# A minibinder for a bifunctional sugar-nucleotide enzyme

An aspartate sits at the edge of a largely nonpolar patch, offering hydrogen bonds beside valines and methionines. This site belongs to the bifunctional UDP-N-acetylglucosamine pyrophosphorylase / glucosamine-1-phosphate N-acetyltransferase of Halorubraceae, and the sequence here may be one domain of it. All structures and binding outcomes below come from computer prediction, not measurement.

Target: MVGPDAKVGHAVEVKNSVLMEGATIGHLSYVGDSVLGRDVNFGAGTVVANLRHDDGTVQLRVKGESTDTGRRKFGVVGGDGAKTGIDTTLNASVKLDSDARTGPGETVTRDIHTEY

Starting binder: SNMRDQLELILLYLVIMGPGGKKSGVEFLRNFLAEQAKKYPKEEIKEAVEEGRKIAKKIKDKKTREKVEKALDEGEKEIQ

Folding the sequences together gives this model.
């Protein structure tokens, strides 16, 4: 689902995802099984992994505690205003906190918190 | 269904982001349910909302959980 004023660039695949108002996905990106908040900006070539290689469901962390999604496939949660640099790779179950940033070419395997 | 899966993703956003996702997530949830009520049979909406309540119980923040549960109730009532 693509919310109001969300933009999907050329040669982008968005599968089974929710993009909230103003979210923008740069060219040549893949976003699957993810939910992206308001005004999230994924740089060109951002790739979201959405499948675990084991048989388990995807776990997400809430204040240090695991929360079971109950889903075999789950990509990422992007908080409002989170931005990725060009060619960012995001592992399944990663949370980008509100206004989180990645640098270009970064491989993200753990949650990114804002610096508070 | 596609609607059910999307509702689940919206609710998981609210679980994971907690208070940080409350404003945008709750607003998006309300609008989503209002739009789906125009497209889907009432039985499908009722089933999706019932399953959604199970996910909403995982929301740790009481204020956020209450707003989400209210939005789910409002979405169910829209279909009469």

The 80-residue binder meets the site mainly with helices 1 and 2. That aspartate, target D80, accepts hydrogen bonds from binder Y13 and S24. From here on, residues belong to the binder unless marked as the target's. Each mutant is built on, and compared with, the best design so far, called the incumbent.

## The faces of helices 1 and 2

How does L9I/L12V/S24D/F28H fare?

Prediction: it ranks far lower. In helix 1, I9 trades target S17 and V18 for target D33 and V35, while V12 trades target T69 for target L60. In helix 2, H28 gains a hydrogen bond to target D80 but leaves target M1 and V18. D24 loses the serine's bond to target D80, plausibly through charge repulsion, though no mutation can be blamed alone.

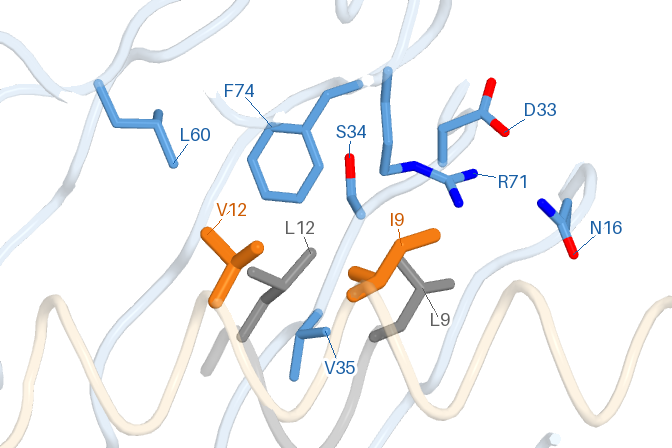
L9I and L12V near target V35, L60, R71 and F74, with old side chains gray, new ones orange and target residues blue. Only one of the repeated predictions is pictured each time, with dashes for its possible hydrogen bonds; only those that persist from model to model count as bonds in the text.

What does G21A do in helix 2?

Prediction: the rank is about the same. Neither residue makes steady contact with the target, so the added methyl group seems to matter little. The starting design remains the incumbent.

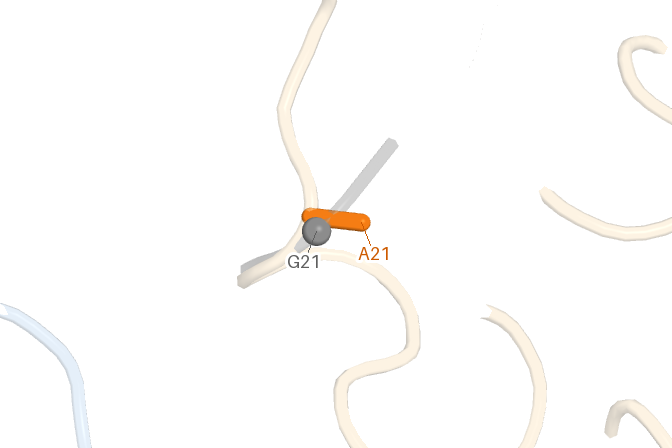
G21A, with no target residue close enough to draw.

What happens with V15D/I16V/G20K/I45V?

Prediction: it ranks better and becomes the incumbent. G20 only grazed target S98, whereas K20 lies against target D97, S98 and Y116, forms a salt bridge with target D97 and hydrogen-bonds to target T114. V16 keeps the isoleucine's contacts with target L60, V77 and K95. D15 stays peripheral, and V45 in helix 3 has no steady target contact. Y13 also gains a bond to the backbone of target D80. The lysine is the most visible change, but the credit belongs to the set.

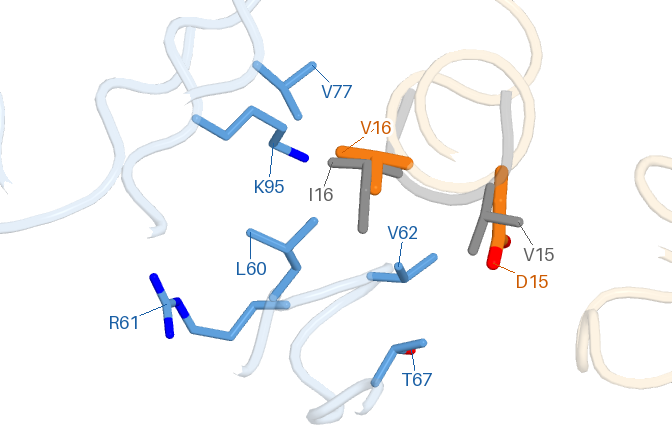
I16V and V15D near target L60, V62, T67, V77 and K95.

Does G21A behave differently on this incumbent?

Prediction: again the rank is essentially unchanged. A21 brushes target D80, while S24 loses its hydrogen bond to that residue and Y13 its bond to that residue's backbone. These shifts carry no clear net cost, and G21 stays.

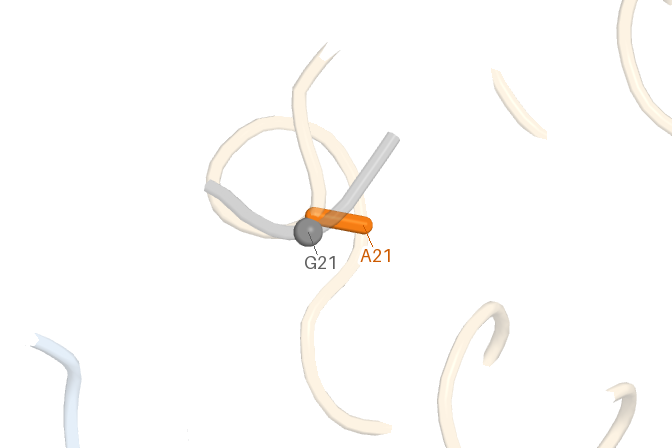
G21A on the updated binder, with no target residue near enough to show.

## Around target M1, V18 and M20

Where does Q6L/E8R/F28I/K67E land?

Prediction: about level with the incumbent. L6 only skims target M1 and V18, and R8 gives up the salt bridge to target R71. I28 keeps target M1 and M20 but loses target G3 and V18. Position 67, in helix 4, has no steady target contact. The lost contacts may be dispensable, or the mutations may offset one another.

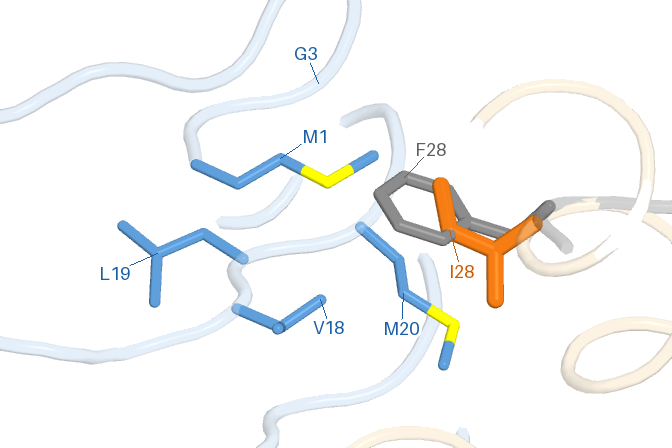
F28I beside target M1, G3, V18 and M20.

What follows from I10Y in helix 1?

Prediction: affinity decreases sharply. I10 rests against target V18. The tyrosine reaches target M1 and M20 too, but F28 loses its contact with target V18. The ring probably crowds a space that F28 already helps fill, so touching more of the target need not mean fitting it better.

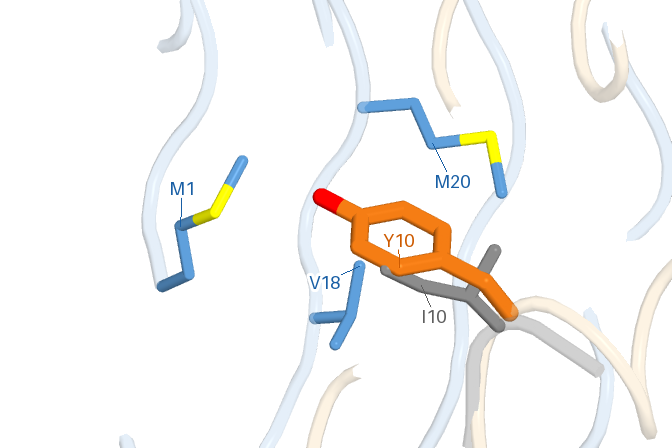
I10Y beside target M1, V18 and M20.

And G25M in helix 2?

Prediction: the mutant ranks worse. Glycine hardly meets target M20. Methionine presses against it, and Y13 loses its own contact there, which suggests that G25 leaves room the tyrosine needs.

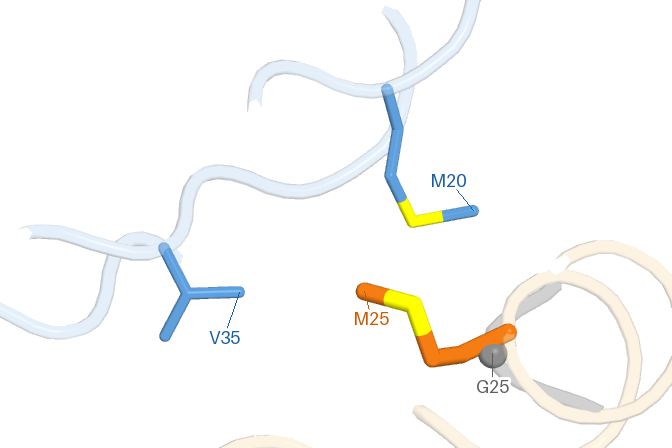
G25M near target M20 and V35.

## Around target D80 and D97

How does Q6M/E8H/Y13D/D61S compare?

Prediction: it ranks far worse, and the model cannot place the binder reliably. In the incumbent, Y13 covers target M20, V35, G37 and V77, Q6 touches target M1 and V18, and E8 and D61 pair with target R71 and K63. Replacing the ring with a negative charge near target D80 is a likely cause, but the mutations are not tested separately.

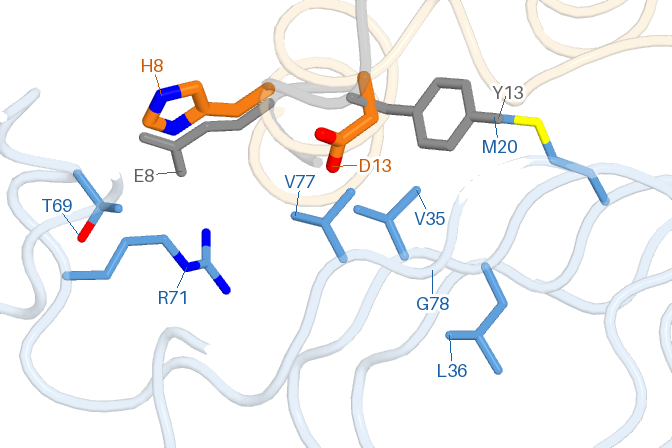
Y13D and E8H laid onto the incumbent's pose, near target M20, V35, R71 and V77.

What is the effect of M17L/K20M/E27A/F32W?

Prediction: affinity decreases. L17 keeps target V77, G79 and K95 but no longer reaches target D97. Methionine at 20 touches target S98 and E115 without the lysine's polar bonds. A27 drops the salt bridge to target R38, while W32 meets target M1 as F32 did. The cost could come from any of these.

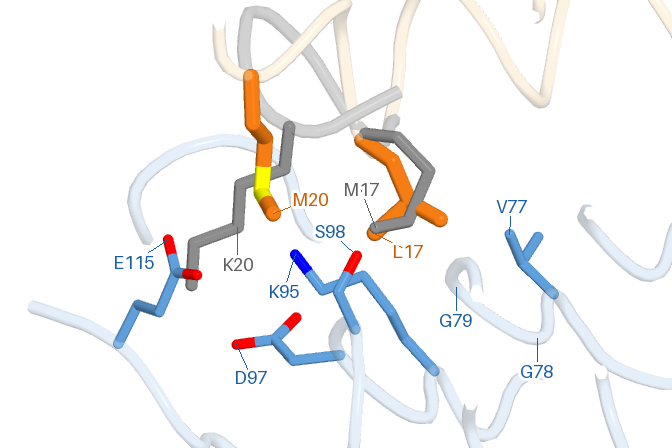
M17L and K20M near target V77, G79, K95, D97 and S98.

What about K20N alone?

Prediction: the rank barely moves. Asparagine gives up the bonds to target D97 and T114 and only grazes target D80 and E115. Meanwhile V16 gains contact with target V62 and a backbone hydrogen bond to target K95, which may compensate. The lysine's salt bridge therefore looks optional, although K20 is retained.

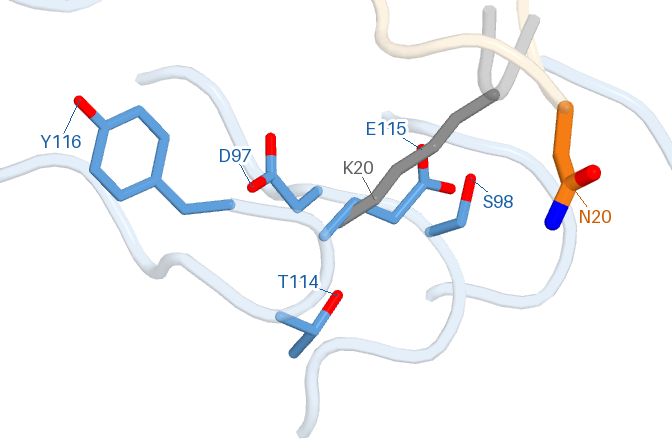
K20N near target D97, S98, T114, E115 and Y116.

How does E8Y/I10W/Y13I/M17Y turn out?

Prediction: it ranks much lower, and the binder shifts on the target. I13 retains only target V77 and has no hydroxyl to offer target D80. Y8 and Y17 find no steady partners, and W10 moves from target V18 to target V35. The shift also brings K23 near the like charge of target R38. Rearranging so much bulk along helix 1 probably spoils its fit.

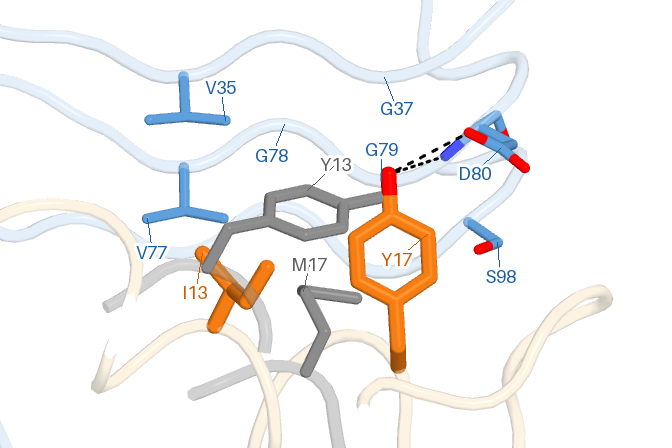
M17Y and Y13I near target V35, V77, G79 and D80.

What does S24A change?

Prediction: the design ranks lower. Serine touches target R38 and hydrogen-bonds to target D80, while alanine only brushes both. K20 also loses its salt bridge to target D97. The hydroxyl probably helps seat helix 2, though its bond also disappears at no clear cost with G21A and may not be the whole explanation.

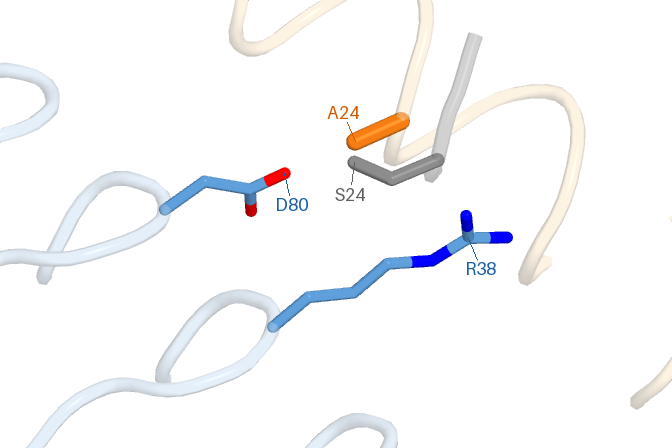
S24A beside target R38 and D80.

Where does Q6S/M17K/K20H/D61E rank?

Prediction: far lower than the incumbent. K17 replaces the methionine's contacts with target V77, G79, K95 and D97 with a hydrogen bond to target S98. H20 has no steady partner, S6 makes only glancing contact, and E61 keeps the salt bridge to target K63. Y13 and V16 lose nonpolar contacts too. A charge at 17 may disrupt the central packing, but that mutation is not isolated.

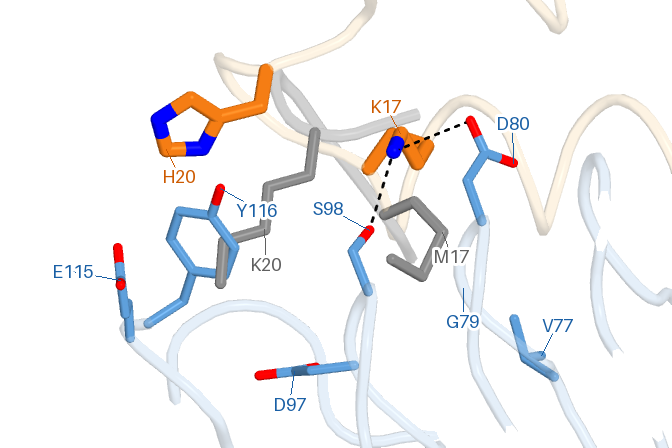
M17K and K20H near target V77, G79, D97 and S98.

## Along helix 1 and into helix 3

What comes of V16L?

Prediction: affinity decreases greatly. Leucine keeps target L60 and V77, adds target V62 and bonds through its backbone to target K95. However, Y13 loses its bond to the backbone of target D80, and K20 its packing against target D97. Similar losses are tolerated in other mutants, so the contacts do not explain the size of the drop. Since valine and isoleucine both occur here in incumbents, the site may prefer branching close to the backbone.

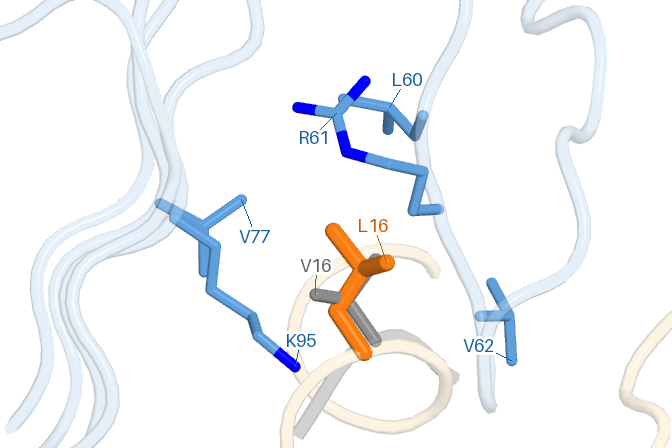
V16L among target L60, V62, V77 and K95.

How does Q6N fare?

Prediction: it ranks higher and becomes the incumbent. Asparagine lies against target M1 and V18 just as glutamine does, and K60 loses a salt bridge to target E65. The shorter amide may sit more comfortably, but the contacts offer no clear reason for the gain.

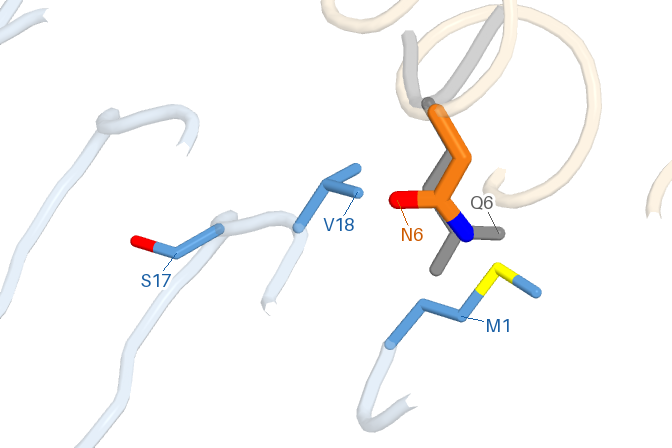
Q6N beside target M1, S17 and V18.

What happens with V49L in helix 3?

Prediction: affinity increases, and this mutant is carried forward. Neither side chain has steady target contact. Elsewhere, D15 and K60 settle against target V62, while S24 and F28 lose contact with target R38 and G3 respectively. Leucine favors helices more than valine does and may improve the binder's own packing, so the benefit is probably indirect.

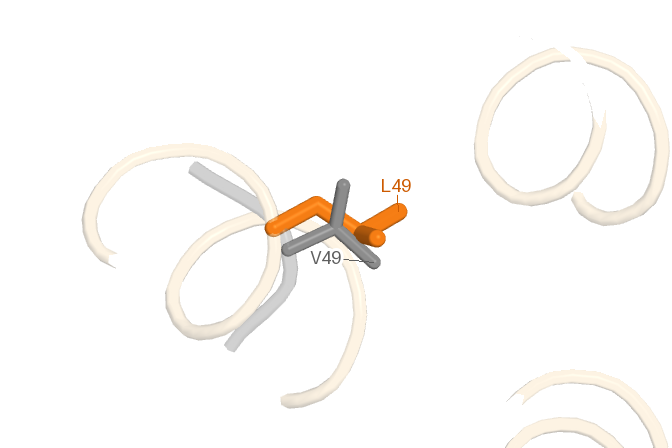
V49L, with no target residue within drawing range.

What does E8Y do alone?

Prediction: the rank holds about steady. Tyrosine replaces the salt bridge to target R71 with packing against that arginine and a hydrogen bond to the backbone of target T69. D5 takes up a salt bridge to target R71, so the exchange appears even. E8 stays.

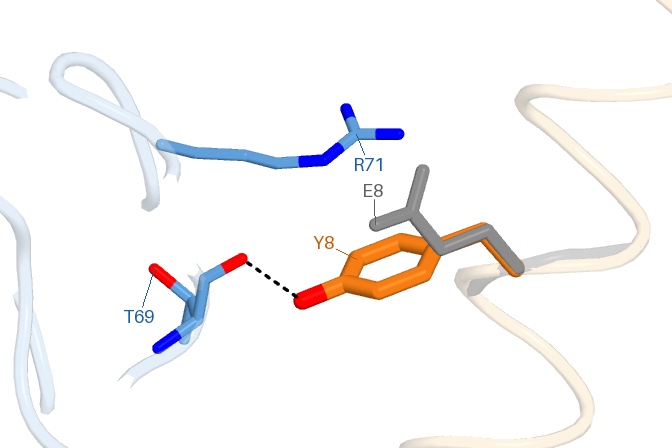
E8Y beside target T69 and R71.

How does D15I compare?

Prediction: it ranks about the same. Aspartate rests against target V62, whereas isoleucine only skims target V62 and T67. This edge position seems to bury too little surface to reward a nonpolar side chain, and D15 stays.

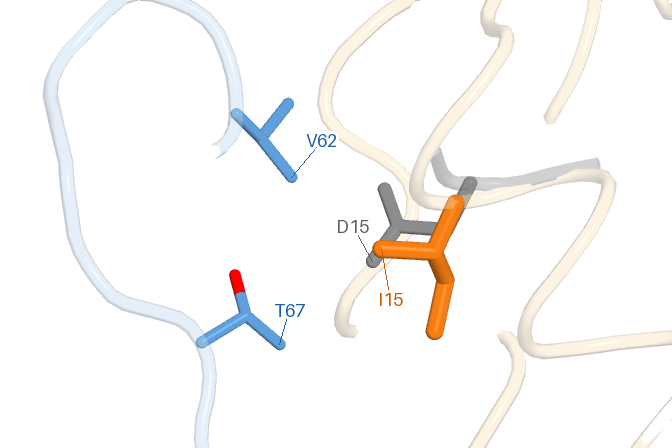
D15I near target V62 and T67.

What is the outcome of Y13W?

Prediction: there is no clear change in rank. Tryptophan covers target M20, V35, G37 and V77 as tyrosine does. It lies against target D80 and hydrogen-bonds to the backbone of target G78 instead. Either aromatic hydrogen-bond donor seems to suit this spot, and Y13 is kept.

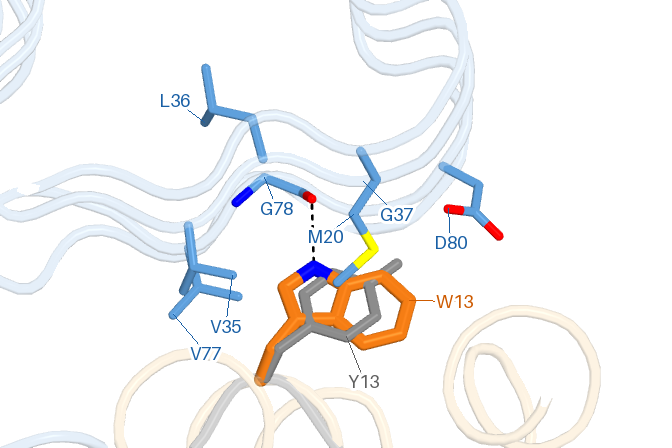
Y13W among target M20, V35, G37, V77, G78 and D80.

## The whole interface

The best design carries Q6N/V15D/I16V/G20K/I45V/V49L. It ranks far better than the start, and its interface is predicted with confidence.

Final binder: SNMRDNLELILLYLDVMGPKGKKSGVEFLRNFLAEQAKKYPKEEVKEALEEGRKIAKKIKDKKTREKVEKALDEGEKEIQ

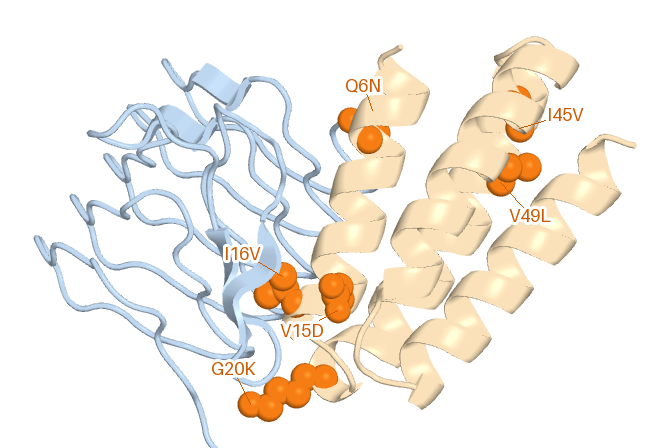
The final complex, with the target pale blue, the binder pale orange and side chains that differ from the start as orange spheres.

The predictions favor a closely fitted nonpolar face on helix 1, centered on tyrosine or tryptophan at 13 over target M20, V35 and V77. Beside it they favor a β-branched residue at 16 against target L60 and V77, and a compact one such as I10 against target V18. L9, L12, M17 and F28 complete the nonpolar contact, although none is tested alone.

Around that face, the model prefers serine to alanine at 24 near target D80, glycine to methionine at 25, asparagine to glutamine at 6, and leucine to valine at 49. Positions 8, 15, 20 and 21 accept alternatives, and the salt bridges at 8 and 20 appear replaceable.

The predictions argue against a large ring at 10, leucine at 16 and bulk at 25. With less certainty, because the evidence comes from combined mutations, they also disfavor losing the ring at 13, putting a charge at 17 and placing an acidic side chain next to target D80.